# Designing a minibinder against a Mucorales UBP-type domain

The target is a UBP-type domain-containing protein from Mucorales.

Target sequence: MESSSKAKLPIGFAVEPISDCPHIPETIPLSVSKAPVCANCGDKKENWQCLTCGSILCSRYINGHMSEHSTEAGHSVCLSYSDLSVWCSQCESYIKGSVLQDIKRLAYQAKFGEVVPSAADI

Starting binder: NIIIKKIKKIYKLSIKINKSKLSKEEKDLYFDKFLFRAHQLIETFNVSKEIGKMLQKLKAFIRFLKFNQ

The predicted pose of the binder on its target:
């Protein structure tokens, strides 16, 4: 990464998720919603789920309630109900790892009603 | 390159869904599935910087379609 004094990379600009995030909760609640709604404002369009506590809150593109929650509660890791990517606010990056596969599989099944397809089957 | 073929397929499917008579809600589910598939390619295949940029553009294109219904 270039020096922080020169320029900071935009959040989300790195397409490649990191595999060494130290902030993944030791225990991830495995409950998911089929119809996620922001607990604070009722938005249905773009929500995340906090992987520390299970709270469902809207993205920064709506009312930013997940970002507010992350700061106030100190919970860094959330799952998108749109593309099911996982973001860490402390690492400022998408993250991956085998420990995340169960919650992503459950969210995919809840959202689409089908088994997660193999990347090879596109 | 097999990944480039998959990117092209997702573009074609996104255009097909955008032109369809499906409801906004039905289209949004397809667009989210396509976004998931694009992200899955990034996670699974350790793509090159060039292919990573193509996937960023694909995701941006799909999001544009989704939010301009």
């Amino acid at each position: 990464m270039e020096s922080s004094s020169k320029a900071k990379l935009p959040i989300g600009f790195a397409v490649e998720p990191i595999s060494d995030c130290p902030h993944i909760p030791e225990t991830i609640p495995l409950s998911v919603s089929k119809a996620p709604v922001c607990a604070n404002c009722g938005d249905k369009k773009e929500n995340w789920q906090c992987l520390t506590c299970g709270s469902i809150l809207c993205s920064r593109y709506i009312n930013g309630h997940m970002s507010e929650h992350s700061t106030e509660a100190g919970h860094s890791v959330c799952l998108s109900y749109s593309d099911l990517s996982v973001w860490c606010s402390q690492c400022e990056s998408y993250i991956k790892g085998s420990v995340l596969q169960d919650i992503k599989r459950l969210a995919y099944q809840a959202k689409f009603g089908e088994v997660v397809p193999s990347a090879a089957d596109i | 390159n097999i990944i480039i073929k998959k990117i092209k397929k997702i573009y074609k499917l996104s255009i097909k869904i955008n032109k369809s008579k499906l409801s906004k809600e039905e289209k949004d589910l397809y667009f989210d599935k396509f976004l998931f598939r694009a992200h899955q390619l990034i996670e699974t295949f350790n793509v090159s910087k060039e292919i990573g940029k193509m996937l960023q553009k694909l995701k941006a294109f799909i999001r544009f379609l989704k939010f301009n219904q």

All structures and binding outcomes here are computed predictions, with no affinity measurements behind them.

## 1. What do K6W and Q40F do to the starting design?

Binder Lys6, in helix 1, hydrogen-bonds to the backbone of target Ala120 and touches Ile122. Gln40, in helix 2, bonds to the backbone of target Pro117 and touches Ala119.

Prediction: The pair is predicted to be very harmful, and no reliable complex forms. Bulky rings may fit poorly against the target's tail.

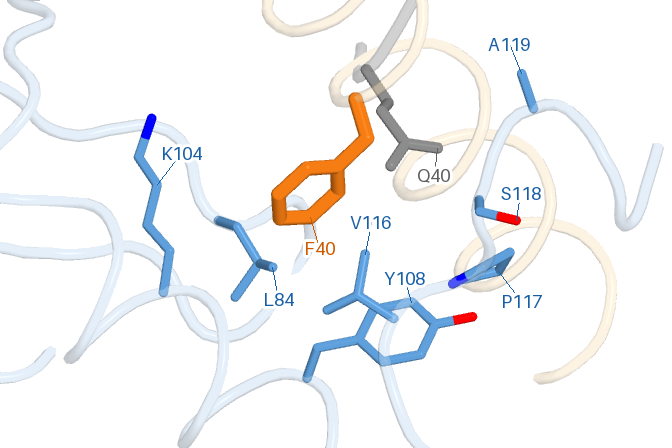
Q40F near target Pro117 and Ala119, with the old side chain gray, the new one orange and target residues blue. In every panel, a dashed line is a polar contact in that particular model; a bond that most other predictions lack is treated as absent in the text.

## 2. How do F36L and R63N affect binding?

In helix 2, Phe36 rests against target Asp83, Leu84, Tyr108 and Val116. Helix 3's Arg63 forms a salt bridge with target Glu46.

Prediction: Predicted affinity decreases sharply, leaving the binder's placement uncertain. Losing the flat ring, the charge pair or both could be responsible.

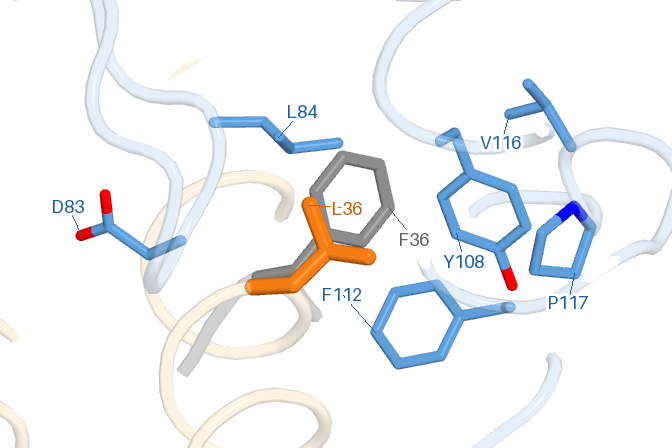
F36L beside target Leu84 and Tyr108.

## 3. What follows from K9E and T44S?

Lys9 of helix 1 touches target Ile122, and Thr44 of helix 2 touches target Ala119.

Prediction: The replacements are predicted to be harmless, and the starting design remains the reference. Glu9 has no lasting partner and Ser44 only grazes target Ala119, so the original contacts probably contribute little.

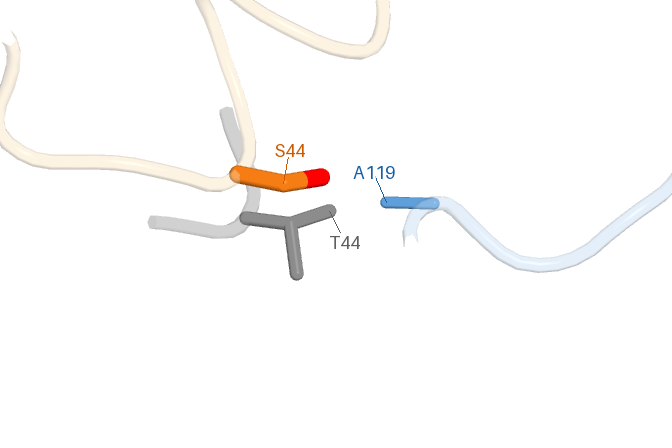
T44S beside target Ala119.

## 4. What happens with L41Q and E43W?

Both lie in helix 2. Leu41 meets target Ile122, while Glu43 pairs with target Lys104 and hydrogen-bonds through its backbone to Lys96.

Prediction: Predicted affinity decreases. Gln41 loses contact, and Trp43 lies against target Pro17, Lys96 and Ile122. This new packing apparently cannot repay the lost interactions, including the salt bridge.

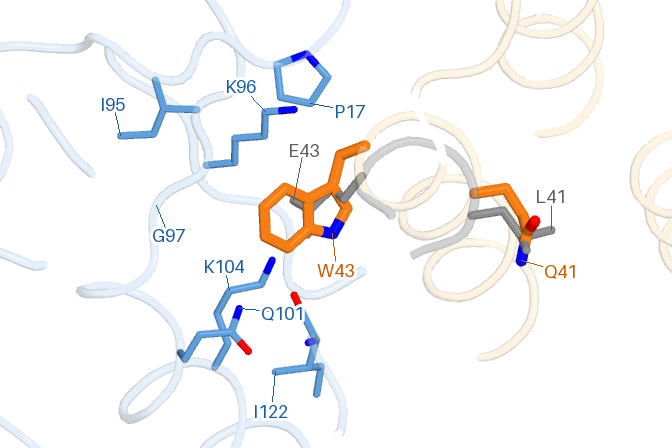
E43W and L41Q amid target Pro17, Lys96, Lys104 and Ile122.

## 5. How does the binder fare with L35K and F36H?

These helix 2 neighbors both touch target Asp83, and Phe36 also reaches Leu84, Tyr108 and Val116.

Prediction: The pair is predicted to be helpful, and this design becomes the reference. Lys35 adds a hydrogen bond to target Ser82, while His36 keeps the ring's contacts except Val116. A positive side chain plausibly suits the surface around acidic Asp83.

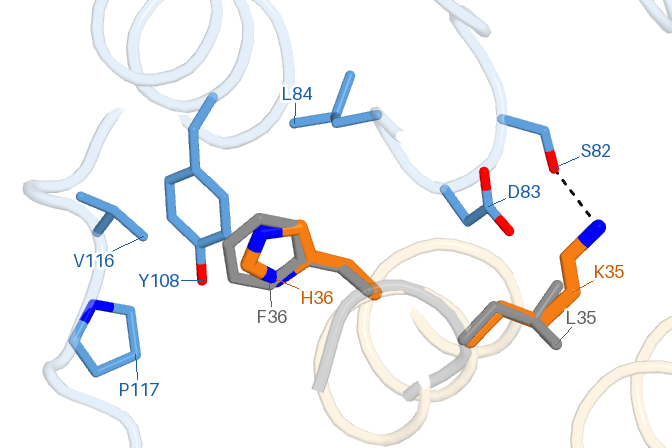
F36H and L35K near target Ser82, Asp83 and Tyr108.

## 6. What is the effect of K24P and Q56H?

Lys24, in helix 2, has no regular target partner. Gln56, in helix 3, touches target Val15 and hydrogen-bonds to its backbone.

Prediction: Predicted affinity increases, so both replacements join the reference. His56 keeps the bond and adds packing against target Tyr94. Pro24 makes no lasting contact but might steady the start of its helix. Elsewhere, binder Asp28 and Lys66 engage target Lys45, and Lys35 takes over target Glu46 from Arg63.

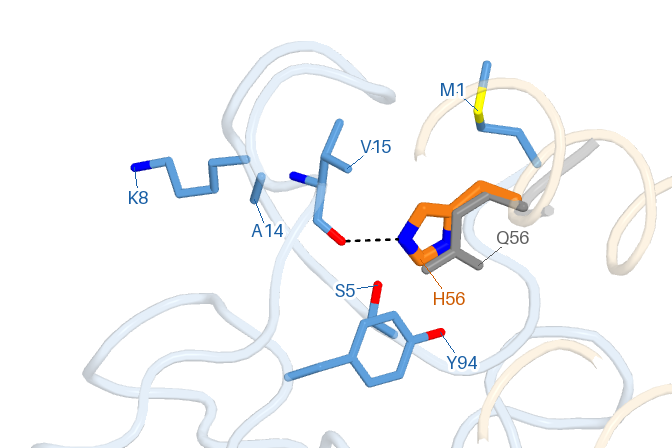
Q56H beside target Val15 and Tyr94.

## 7. Do F34Q and E50K change anything?

Neither Phe34 in helix 2 nor Glu50 in helix 3 consistently touches the target.

Prediction: Predicted affinity holds about level, and the reference stands. The new residues also stay off the interface, which probably explains the tolerance.

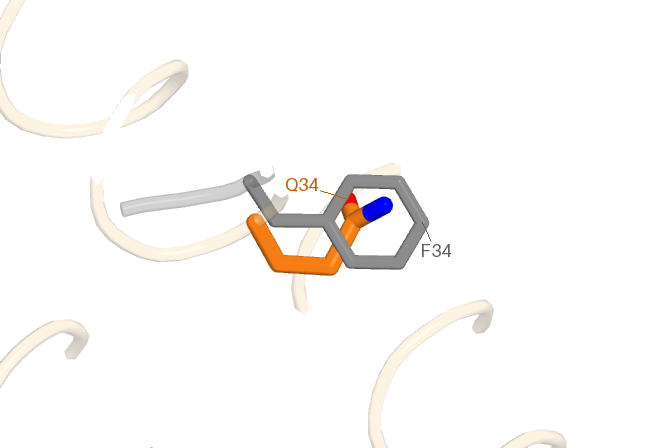
F34Q, with no target residue close enough to draw.

## 8. What comes of K49D and R63Q?

In helix 3, Lys49 brushes target Phe13 and Val15, and Arg63 now leans on target Tyr61.

Prediction: This design is predicted to be very harmful to binding. The binder shifts, Asp49 loses contact, Gln63 only skims target Lys104, and binder Lys35 parts from target Glu46. Removing positive charge may weaken attraction to the target's acidic loops.

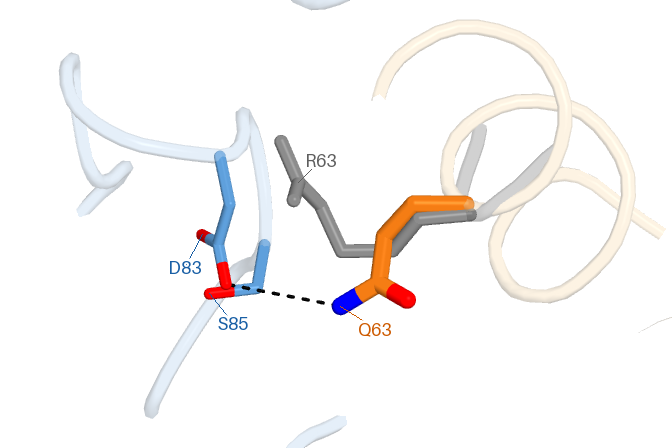
R63Q near target Asp83 and Ser85, with the old binder laid onto the new pose.

## 9. How do R37Y and E43Q play out?

On helix 2, Arg37 touches target Ile122, and Glu43 binds target Lys96 and Lys104.

Prediction: Predicted affinity decreases steeply, with no dependable binding arrangement. Like tryptophan earlier, glutamine cannot form the salt bridge to target Lys104, although Tyr37 may share the blame.

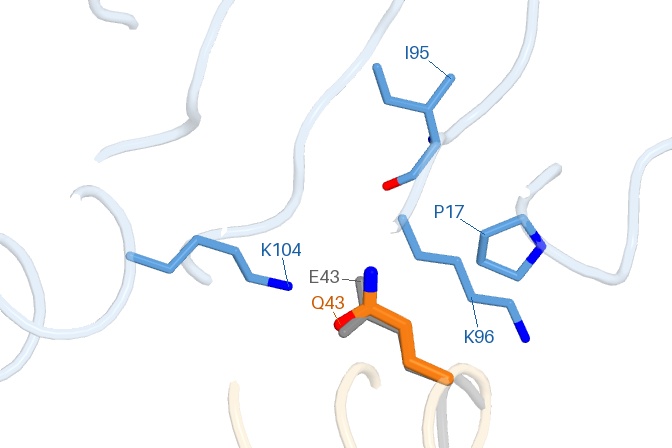
E43Q near target Lys96 and Lys104, with the variant laid onto the earlier pose.

## 10. What do H36K and I42L bring?

Helix 2 sets His36 against target Asp83, Leu84 and Tyr108, and Ile42 against target Pro17.

Prediction: Together they are predicted to be severely harmful, and the modelled binder finds no convincing position. Flexible lysine may substitute poorly for a ring, or leucine's different branching may spoil the fit.

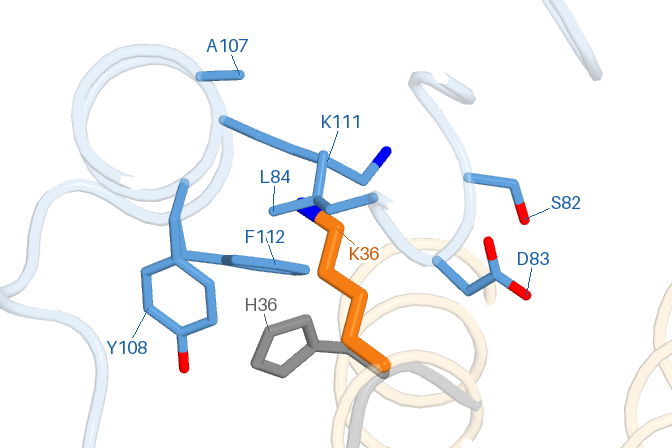
H36K near target Leu84 and Tyr108, with the variant laid onto the earlier pose.

## 11. Where do N46Q and H56E lead?

Loop residue Asn46 grazes target Glu16. Helix 3's His56 bonds to target Val15 and packs against Tyr94.

Prediction: There is a decrease in predicted affinity. Gln46 remains marginal, and Glu56 only brushes target Lys6, Leu9 and Tyr94. The likely cause is that glutamate has no ring and cannot donate a hydrogen bond to a backbone carbonyl.

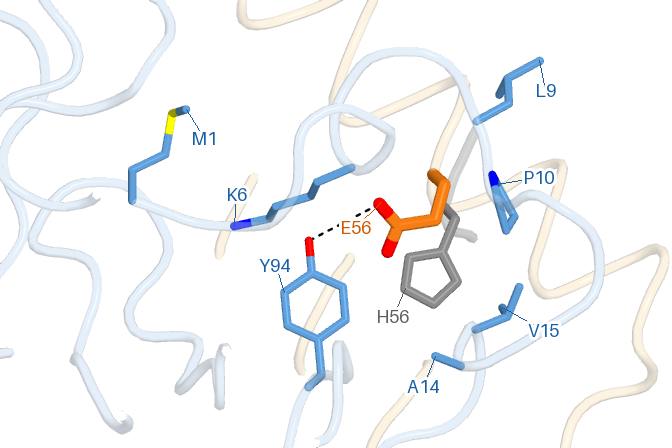
H56E near target Val15 and Tyr94.

## 12. What results from D32E and I42M?

In helix 2, Asp32 hydrogen-bonds to target Ser82 and pairs with Lys111, while Ile42 contacts target Pro17.

Prediction: Predicted affinity decreases greatly. Glu32 keeps the salt bridge but loses the hydrogen bond, and Met42 spreads onto target Glu16. Binder Asp28 and Lys66 lose bonds to target Lys45, suggesting that the longer side chains disturb a close fit.

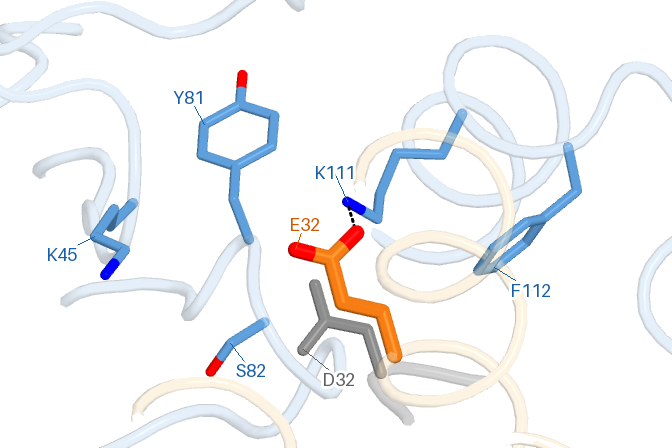
D32E between target Ser82 and Lys111.

## 13. How does binding respond to K35I and H56L?

Lys35 in helix 2 bonds to target Glu46 and Ser82. His56 in helix 3 engages target Val15 and Tyr94.

Prediction: The combination is predicted to be highly harmful. Ile35 merely touches target Asp83, and Leu56 only Val15. Hydrocarbon side chains cannot supply the lost polar bonds, which probably accounts for the decline.

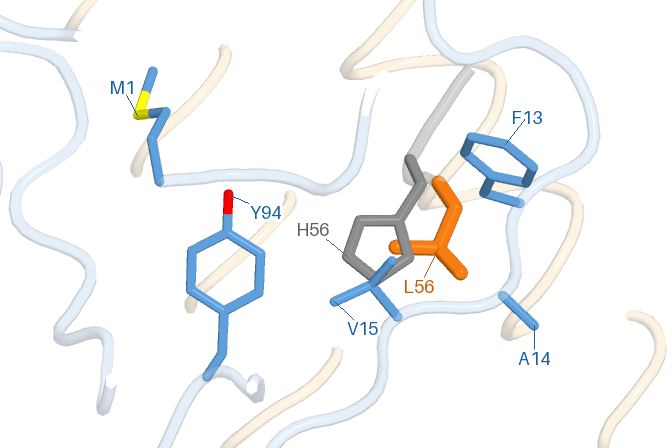
H56L beside target Val15 and Tyr94.

## 14. What about H36F and Q40E?

Within helix 2, His36 contacts target Asp83, Leu84 and Tyr108. Gln40 bonds to target Pro117 and touches Ala119 and Ile122.

Prediction: The exchange is predicted to be harmless, though it is not carried forward. Phe36 makes the same contacts, and Glu40 trades its hydrogen bond for a salt bridge with target Lys104. Either ring seems to serve, hinting that Lys35 drove the gain in design 5.

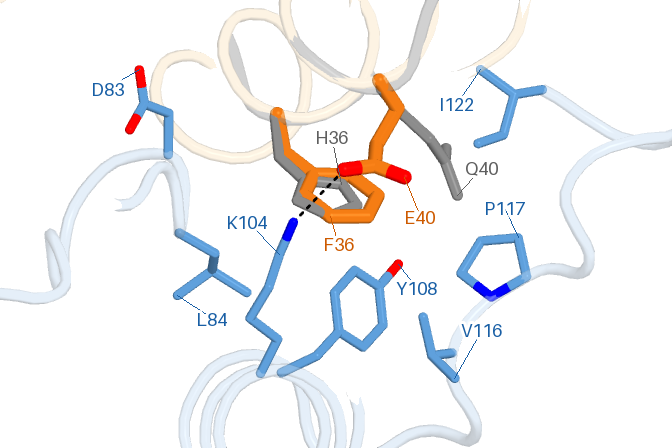
H36F and Q40E near target Leu84, Lys104 and Tyr108.

## 15. What difference do D32N and F45M make?

Helix 2's Asp32 binds target Ser82 and Lys111, and loop residue Phe45 covers target Ala119.

Prediction: A large decrease in predicted affinity leaves no credible complex. Asparagine keeps aspartate's size but lacks its charge, so position 32 may need both. Met45 could also contribute.

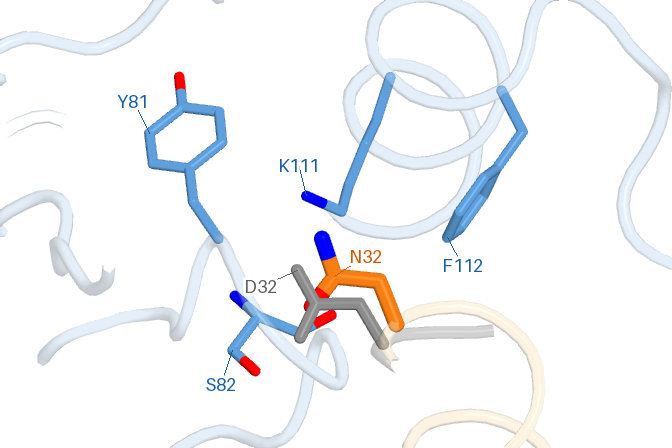
D32N near target Ser82 and Lys111, with the variant laid onto the earlier pose.

## 16. How do H39N and G52M compare with the reference?

His39 of helix 2 lies against target Ser85 and Tyr94. Gly52 of helix 3 hardly reaches target Val15.

Prediction: The replacements are predicted to be harmful. Met52 gains contact with target Ala14 and Glu16, but binder Asn39 and His56 both lose target Tyr94. Ring packing around that tyrosine appears more valuable.

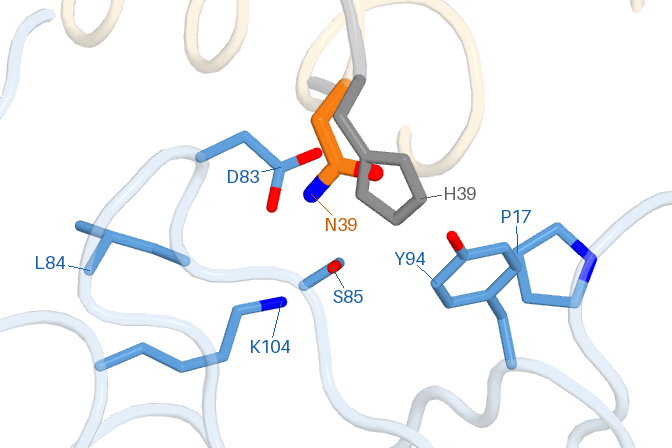
H39N beside target Ser85 and Tyr94.

## 17. What do Q40E and F67L do together?

Gln40 in helix 2 contacts target Pro117, Ala119 and Ile122. Phe67 in helix 3 meets target Lys45, Glu46, Tyr61 and Ile62.

Prediction: Predicted affinity is essentially unchanged, and the reference stays. The binder shifts, Glu40 loses contact, and Leu67 retains only target Lys45 and Glu46. A new salt bridge from binder Lys66 to target Glu46 may compensate.

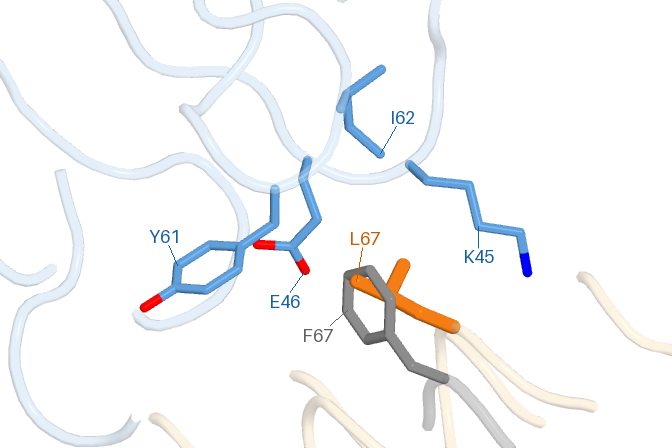
F67L near target Lys45, Glu46, Tyr61 and Ile62.

## 18. What is the outcome of D28E and K66M?

Asp28 in helix 2 forms a salt bridge with target Lys45, which also hydrogen-bonds with Lys66 in helix 3.

Prediction: Predicted affinity decreases substantially. Glu28 touches target Lys45 without the salt bridge, Met66 scarcely meets Glu46, and binder Lys35 loses its charge pairing. The polar network on this target loop seems to unravel.

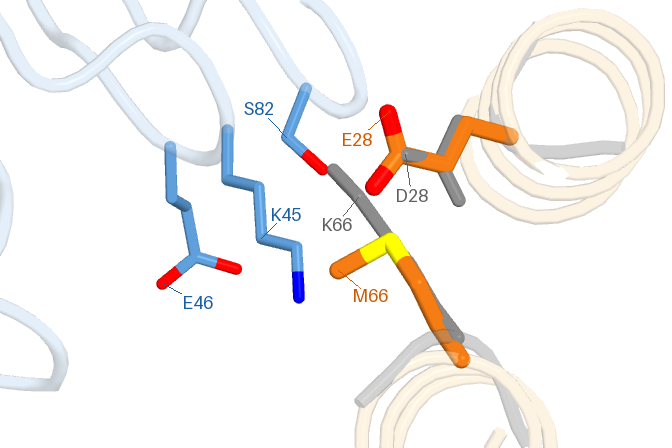
K66M and D28E near target Lys45 and Glu46.

## What does this target want from a binder?

Design 6, carrying K24P, L35K, F36H and Q56H, is the best overall, with higher predicted affinity than the start and a confidently modelled interface.

Final binder: NIIIKKIKKIYKLSIKINKSKLSPEEKDLYFDKFKHRAHQLIETFNVSKEIGKMLHKLKAFIRFLKFNQ

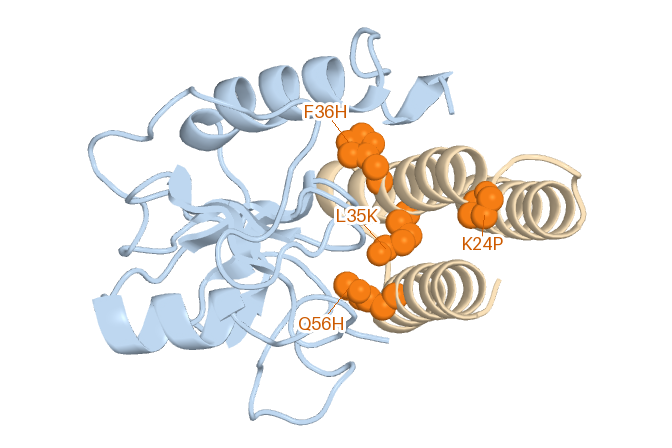
The final complex, with the target pale blue, the binder pale orange and side chains that differ from the start as orange spheres.

Binder helices 2 and 3 carry the interface. Because replacements came in pairs, each position's role is an inference.

The predictions favor well-placed charges: Asp28 facing target Lys45, Asp32 facing Ser82 and Lys111, Lys35 facing Glu46 and Ser82, and Glu43 facing Lys104. They also favor histidine or phenylalanine at binder position 36, against target Leu84 and Tyr108, and histidines at 39 and 56 around target Tyr94. Binder Ile42, Arg63 and Lys66 look worth keeping, while positions 9, 34, 44, 50 and 67 appear more forgiving.

The predictions argue against lengthening the two aspartates, neutralizing these charges, removing the rings at 36, 39 or 56, or putting a bulky aromatic at 40 or 43.